# Design review: a minibinder for a Streptomyces antibiotic biosynthesis protein

The target is an antibiotic biosynthesis protein from an unclassified Streptomyces, possibly a single domain of it.

Target sequence: MRTDGVTADRLGLRLCDDLSFDAWHSVGHRIIDVSESSAWWIGDWIIFGQQCYRTRYRDAIAGTQLDYQTLRNYAWVARKFDIARRRAELTFQHHMEVAALPPVEQDHWLDFAIKFGWSRNELRKQIKAAGESPEGTESQPDPEAYQLRLVLSQDRIRRWRAAARRQNLDLADWIANAVDKAAS

Starting design: SPASLFDLMTTEELRAFRRSLGFPPDGPNPPIDDDPDELLFDRMQRLLSEEAYERWLRTIAEEVLGIPYVP

Structure prediction before any mutation:
């Protein structure tokens, strides 16, 4: 059954100001009962419930499949990023990696992750490296550094990984070496 | 245990998903990514094209959850 007053998009969930508690409760349990449902949608649902249903909110979330800490984490990340600041090019977990930073730094790191095509794991590594700079406590990544993102078929990636293993190289090093050789 | 999102997809949705990743439409589901901390929706966003991810989200919202989806 369709729930009026709730809409979804890739960036989050929008709930109308006059949504009834019963409608909110019903839609939220449906969202959470979907295994590994959108963390953005869950986070926005939690924020709305905390704001609009304070006396009934805690009991409403007690029956969900996700533990309390997970729900808190999703809501915390969603609260850090108004929908207008969420990057459609990046995942929820990219935003999670920077959620503890001040907003100016959040925007800076997310823009770099888009520019260089960083995975969320690579973003984490870059933030850590910037904090460990020998020249101080804060360092920006080299803006001239470039990452290339390749979308490869599973057959091609298997062949390339096998070739890298034969040469005792990580896949990325193998690709770089092959390209360097072709360019010389 | 909670239902998998794959268990909630129709045959047609699964065929479209496999095709968007370059897999045979009637073959096995793509392997789960080896990053144990990656959330499923983030994994789908990473694996699918932008258009396929939008369609997948629309299908989940409209067909499974009963929520209107706005592109």
């Amino acid at each position: 059954m369709r729930t009026d007053g709730v809409t979804a998009d890739r960036l989050g969930l929008r709930l109308c100001d006059d949504l009834s508690f019963d409608a909110w409760h019903s839609v939220g349990h449906r969202i959470i009962d979907v295994s590994e449902s959108s963390a953005w949608w869950i986070g926005d649902w939690i924020i709305f419930g905390q704001q609009c249903y304070r006396t009934r909110y805690r009991d409403a979330i007690a029956g969900t499949q996700l533990d309390y800490q997970t729900l808190r984490n999703y809501a915390w990340v969603a609260r850090k990023f108004d929908i207008a600041r969420r990057r459609a090019e990046l995942t929820f977990q990219h935003h999670m990696e920077v959620a503890a930073l001040p907003p100016v730094e959040q925007d800076h790191w997310l823009d770099f992750a888009i520019k260089f095509g960083w995975s969320r794991n690579e973003l984490r590594k870059q933030i850590k490296a910037a904090g460990e700079s020998p020249e101080g406590t804060e360092s920006q990544p080299d803006p001239e550094a470039y990452q290339l993102r390749l979308v490869l078929s599973q057959d091609r990636i298997r062949r390339w990984r096998a070739a890298a293993r034969r040469q005792n190289l990580d896949l990325a090093d193998w690709i770089a070496n092959a390209v360097d050789k072709a360019a010389s | 245990s909670p239902a998998s999102l794959f268990d909630l997809m129709t045959t047609e949705e699964l065929r479209a998903f496999r095709r968007s990743l370059g897999f045979p439409p009637d073959g096995p589901n793509p392997p789960i990514d080896d990053d144990p901390d990656e959330l499923l929706f983030d994994r789908m966003q990473r694996l699918l094209s932008e258009e396929a991810y939008e369609r997948w989200l629309r299908t989940i919202a409209e067909e499974v959850l009963g929520i209107p989806y706005v592109p």

All structures and binding effects here are computed and would need confirming by experiment.

The 71-residue starting design rests its second helix and the preceding loop against target residues 36–41 and 88–93, while binder D35 forms a salt bridge with target R120. Its third helix runs past target R10 and brings binder L65 against target I31, V34 and W41. Its tail pairs backbone to backbone with the target strand at A8. Each mutant is made from, and compared with, the best design so far, called the reference. Changes always refer to binder residues.

1. The grip of the F41H + P68E mutant is predicted to tighten greatly, and it becomes the reference. In helix 2, F41 packs against target E36, S37, S38 and W41, whereas H41 meets target S38 and F92 and hydrogen-bonds to the A39 backbone. A polar ring may suit this serine-rich loop. In the tail, E68 keeps the backbone bond to target A8. Neither change is isolated, so the credit is shared.

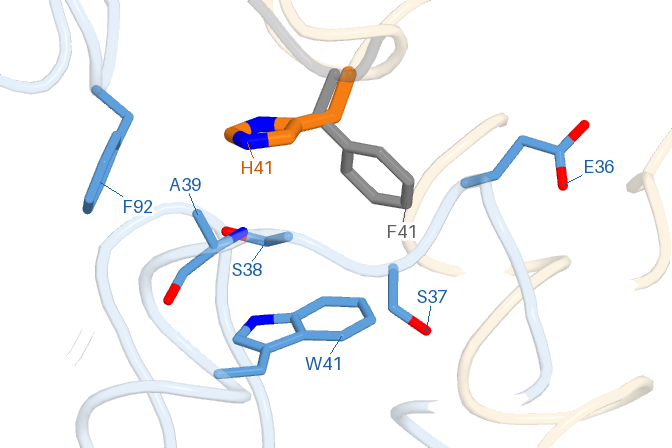
F41H beside target E36–A39, W41 and F92, with the old side chain gray, the new one orange and the target's residues blue. Here and below, any dashes link polar atoms that lie close in one sampled model; the description keeps to bonds found in a majority of the models.

2. Predicted binding with P31L + A61K worsens sharply, and no reliable pose emerges. Loop residue P31 has no stable target contact, and A61 in helix 3 only grazes target A8 and W41. Lysine may be too long there, or the loop may need proline's rigidity.

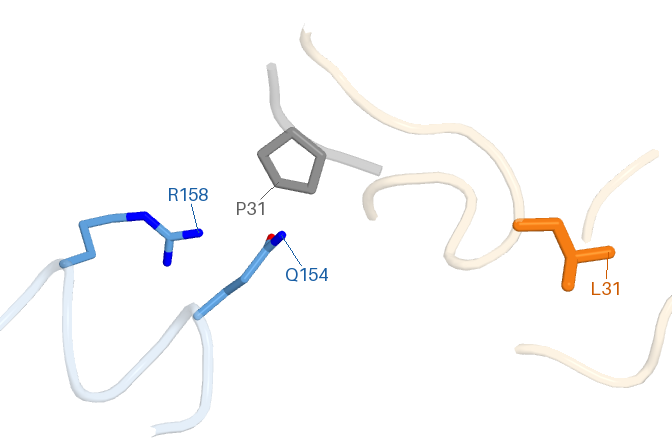
P31L overlaid on the reference pose, near target Q154 and R158.

3. The computed outcome of D37N + E38Q + V70I is a large loss, with no dependable placement. In the reference, the D37 backbone bonds to target Q93, E38 lies at the edge of target Q93 and R120, and V70 sits against target T7. Removing acidic groups near that arginine could weaken attraction, although the tail change may also contribute.

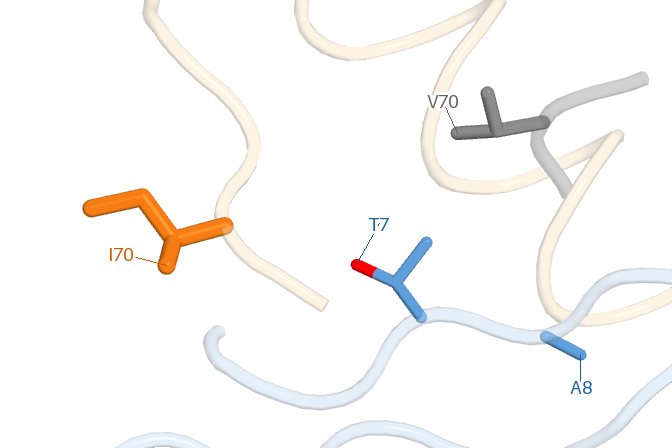
V70I overlaid on the reference pose, with target T7 and A8.

4. With F6V + E50F, the binder is expected to hold the target far less firmly, and its position becomes uncertain. F6 merely brushes target E36, but E50 in helix 3 forms a salt bridge with target R10. Phenylalanine cannot supply that charge, a plausible cause of the loss.

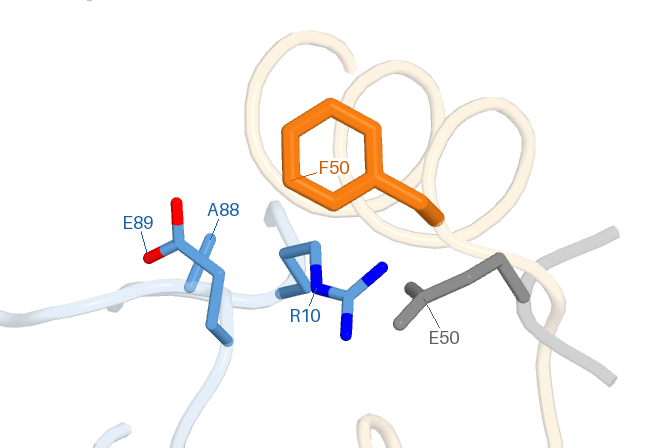
E50F overlaid on the reference pose, near target R10, A88 and E89.

5. L40F + Q45R + E68F is predicted to be strongly detrimental to binding, leaving no trustworthy pose. L40 rests on target S35 and E36, Q45 hydrogen-bonds to the backbone of target A88 and L90, and E68 pairs with the target strand. Each replacement is bulkier, so crowding is possible at any of these sites.

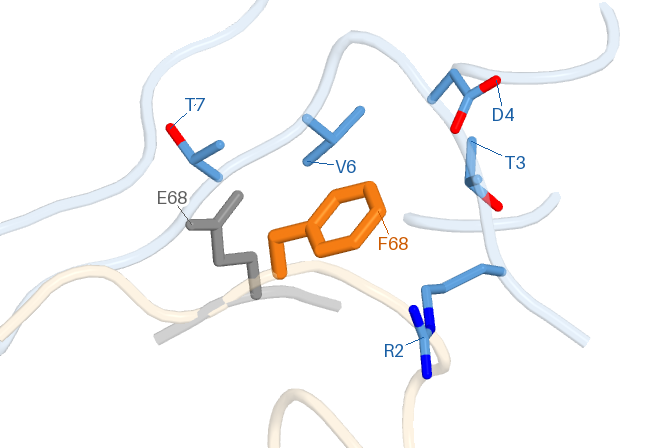
E68F near target R2, T3, D4, V6 and T7.

6. Relative to the reference, L40P + E50D seems in the model to favor complex formation, and both changes carry forward. P40 retains leucine's contacts with target S35 and E36, and the shorter D50 still pairs with target R10. Binder H41 gains contact with target S37, while binder V64 leaves target V34. These small shifts hardly explain the gain, though proline may steady the start of helix 2.

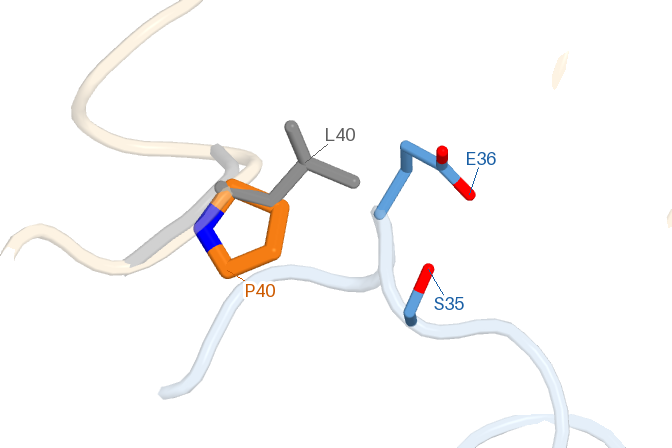
L40P beside target S35 and E36.

7. The modelled grip of the Q45H + I60P mutant loosens drastically, and no convincing complex forms. Histidine may be unable to reproduce glutamine's bonds to the backbone of target A88 and L90. I60 lies against target E36 from within helix 3, where a proline would probably disrupt the helix.

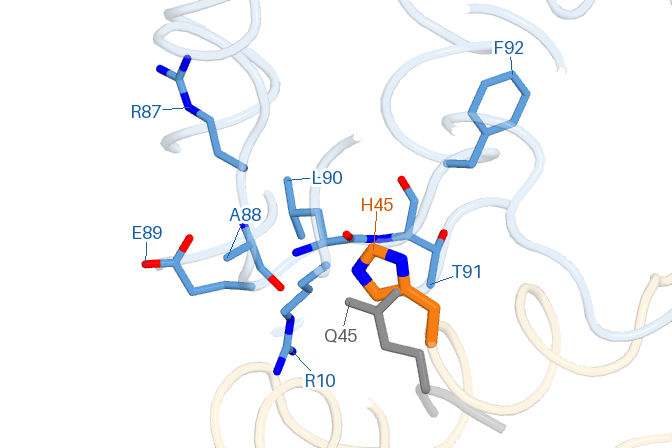
Q45H overlaid on the reference pose, with target R10 and R87–F92.

8. Computed binding with E38Q + A61V worsens greatly, without a settled pose. Both original residues make only marginal contact, E38 with target Q93 and R120, and A61 with target A8 and W41. This mutant shares charge removal with mutant 3 and enlargement of A61 with mutant 2, so either could be responsible.

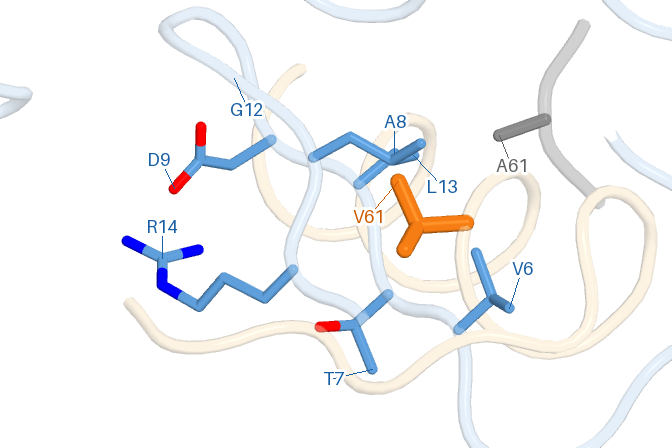
A61V overlaid on the reference pose, near target V6–D9 and G12–R14.

9. The predicted outcome of H41W + L57W is a severe loss, with no credible placement. H41 fits against target S37, S38, A39 and F92, while L57 in helix 3 lies on target R10 and W41. Tryptophan may overfill either site.

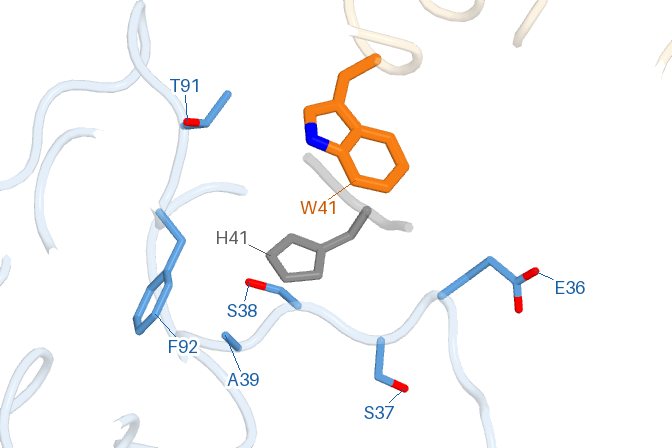
H41W overlaid on the reference pose, with target E36–A39, T91 and F92.

10. With H41F + I67V, the binder is modelled as holding the target much less firmly. F41 still touches target S37 and S38 but loses F92 and the hydrogen bond to A39. In the tail, V67 keeps target V6 and adds T7. The contacts point toward position 41 as the likelier cause.

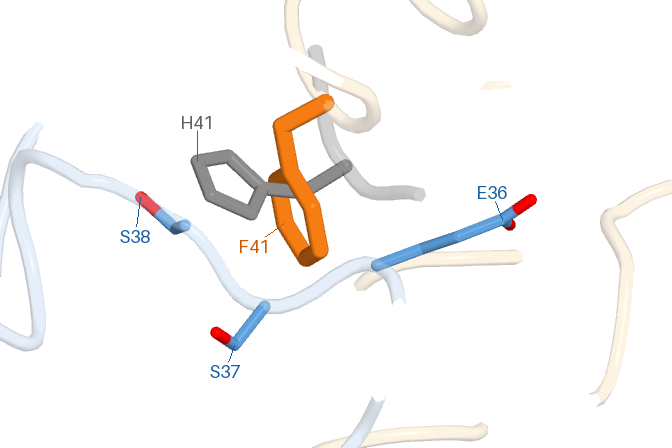
H41F beside target E36, S37 and S38, with the old binder overlaid on the new pose.

11. H41F + W56F is expected to be highly detrimental to binding. F41 sits against target S37, S38 and W41, again without the A39 bond. In helix 3, W56 rests on target E36, but the smaller F56 keeps no lasting contact. Both losses could matter.

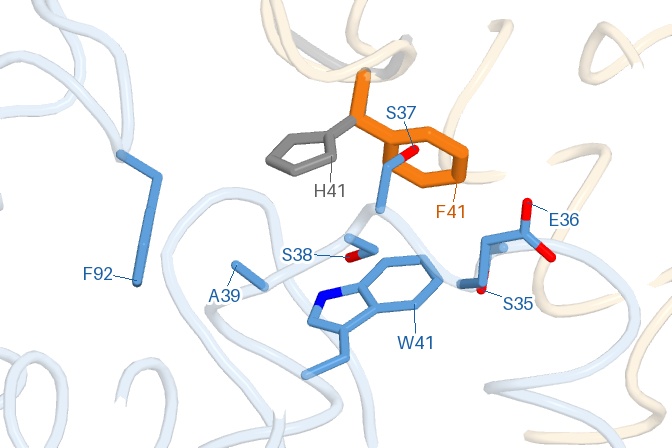
H41F among target S35–A39, W41 and F92.

12. Relative to the reference, D35E + D42N is predicted to disfavor complex formation strongly. The longer E35 loses the salt bridge to target R120 and the hydrogen bond to N121. D42 in helix 2 bonds to target T91 and the backbone of F92 and Q93, whereas N42 engages only Q93. Even conservative changes can evidently upset sites that depend on reach and charge.

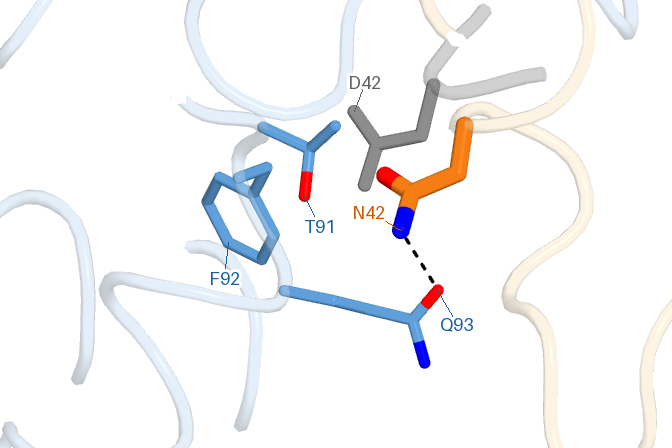
D42N beside target T91, F92 and Q93.

13. The computed grip of the L39Y + H41N mutant neither tightens nor loosens appreciably, so the reference stays. In the loop before helix 2, Y39 keeps leucine's contacts with target Y74, F92 and Q93 and adds A39 and M96. N41 touches only target S37 and S38. The effects may cancel, or both residues may simply be tolerated.

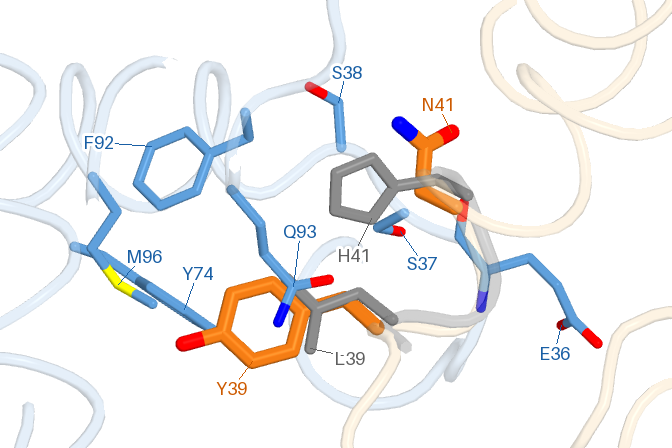
L39Y and H41N with target E36–S38, Y74, F92, Q93 and M96.

14. Predicted binding with D35M + L65E worsens heavily, and the pose shifts. M35 gives up the bonds to target R120 and N121. L65 nestles against target R30, I31 and W41, whereas E65 only skims V27 and R30, probably because charge suits this largely hydrophobic patch poorly. Binder D42 also loses its bond to target T91.

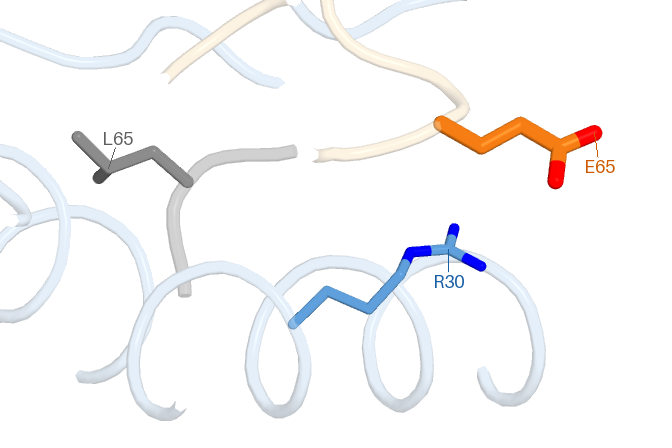
L65E near target R30, with the old binder overlaid on the new pose.

15. The modelled outcome of H41F + E68P is a large loss. P68 preserves the contacts with target T7 and A8. F41 touches the same target residues as histidine but lacks its hydrogen bond. Since N41 also lacks that bond without an overall loss, a general preference for polarity fits better than a need for that particular bond. As in mutants 10 and 11, binder P40 leaves target S35.

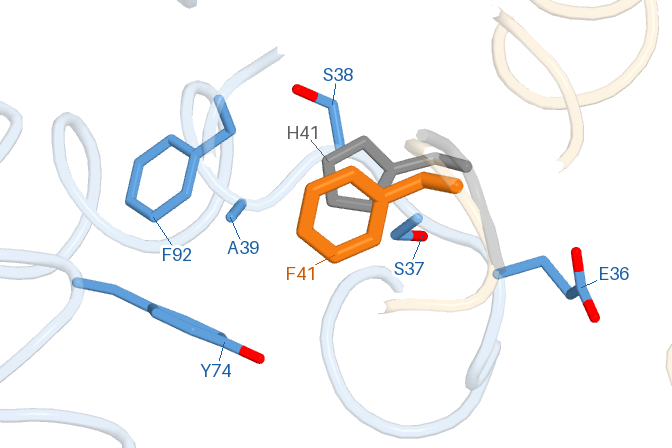
H41F with target E36–A39, Y74 and F92.

16. With L5V + F23Y + D50E, the binder is predicted to hold the target more firmly, and this becomes the reference. Position 5 has no stable contact either way, and E50 maintains the salt bridge to target R10. Loop residue Y23 hydrogen-bonds to target K181, which phenylalanine cannot do. Helix 1 also engages, with binder F17 and S20 on target R166 and binder L21 on target A163. This wider interface plausibly outweighs H41 losing target A39, though no change is isolated.

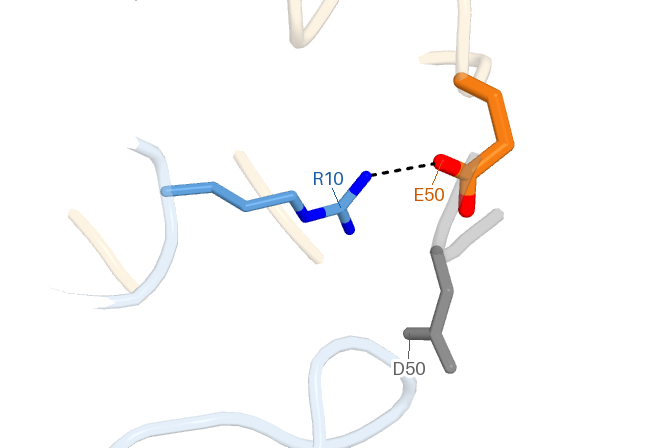
D50E beside target R10, with the old binder overlaid on the new pose.

17. R46E + I60F + V70H is computed to be very detrimental to binding. R46 in helix 2 lies along target R165, R166 and N168 and bonds to the R166 backbone, whereas E46 touches only target T91. The new helix 1 contacts disappear too. F60 spreads from target W41 onto V34, E36 and S37, and H70 keeps valine's contacts. Arginine's reach and backbone bond may matter more here than charge complementarity.

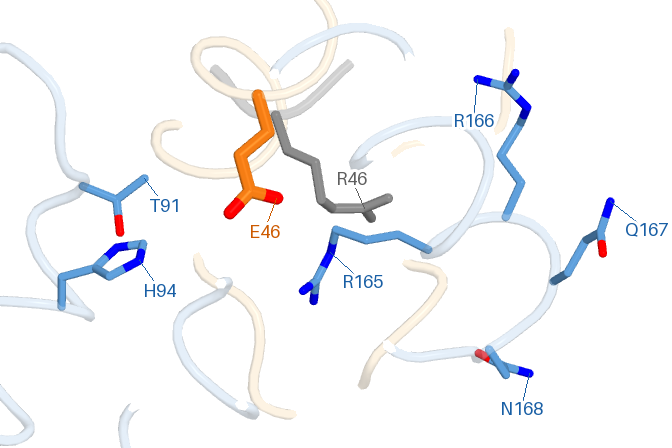
R46E near target T91, H94 and R165–N168.

The best design is mutant 16, predicted to bind far better than the start. It carries L5V + F23Y + L40P + F41H + P68E, with position 50 back at glutamate.

Final design: SPASVFDLMTTEELRAFRRSLGYPPDGPNPPIDDDPDELPHDRMQRLLSEEAYERWLRTIAEEVLGIEYVP

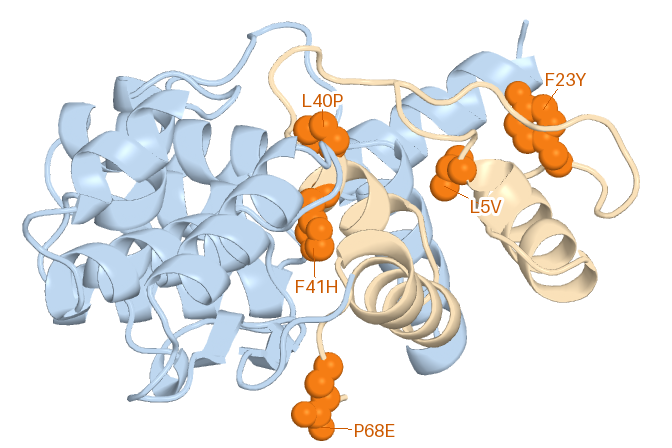
The final complex, with the target pale blue, the binder pale orange and side chains that differ from the start as orange spheres.

The predictions favor a binder with precisely placed polar anchors, although no change was tested alone. These are D35 at target R120 and N121, D42 and Q45 along target residues 88–93, and an acid of either length at position 50, joining E54 at target R10. Position 41 appears to prefer histidine, or perhaps asparagine, against the target's serine-rich loop, with proline accepted just before it.

Hydrophobic support comes from leucine or tyrosine at position 39 against target Y74 and F92, and from L57 and L65 around target W41. The tail pairs with the target strand mainly through its backbone. Y23, R46 and helix 1 extend the interface to target residues 163–168 and K181.

The predictions argue against phenylalanine or tryptophan at 41, enlarging A61, proline within helix 3, charge at 65, an acid at 46, and neutralizing the acids at 35, 38, 42 or 50.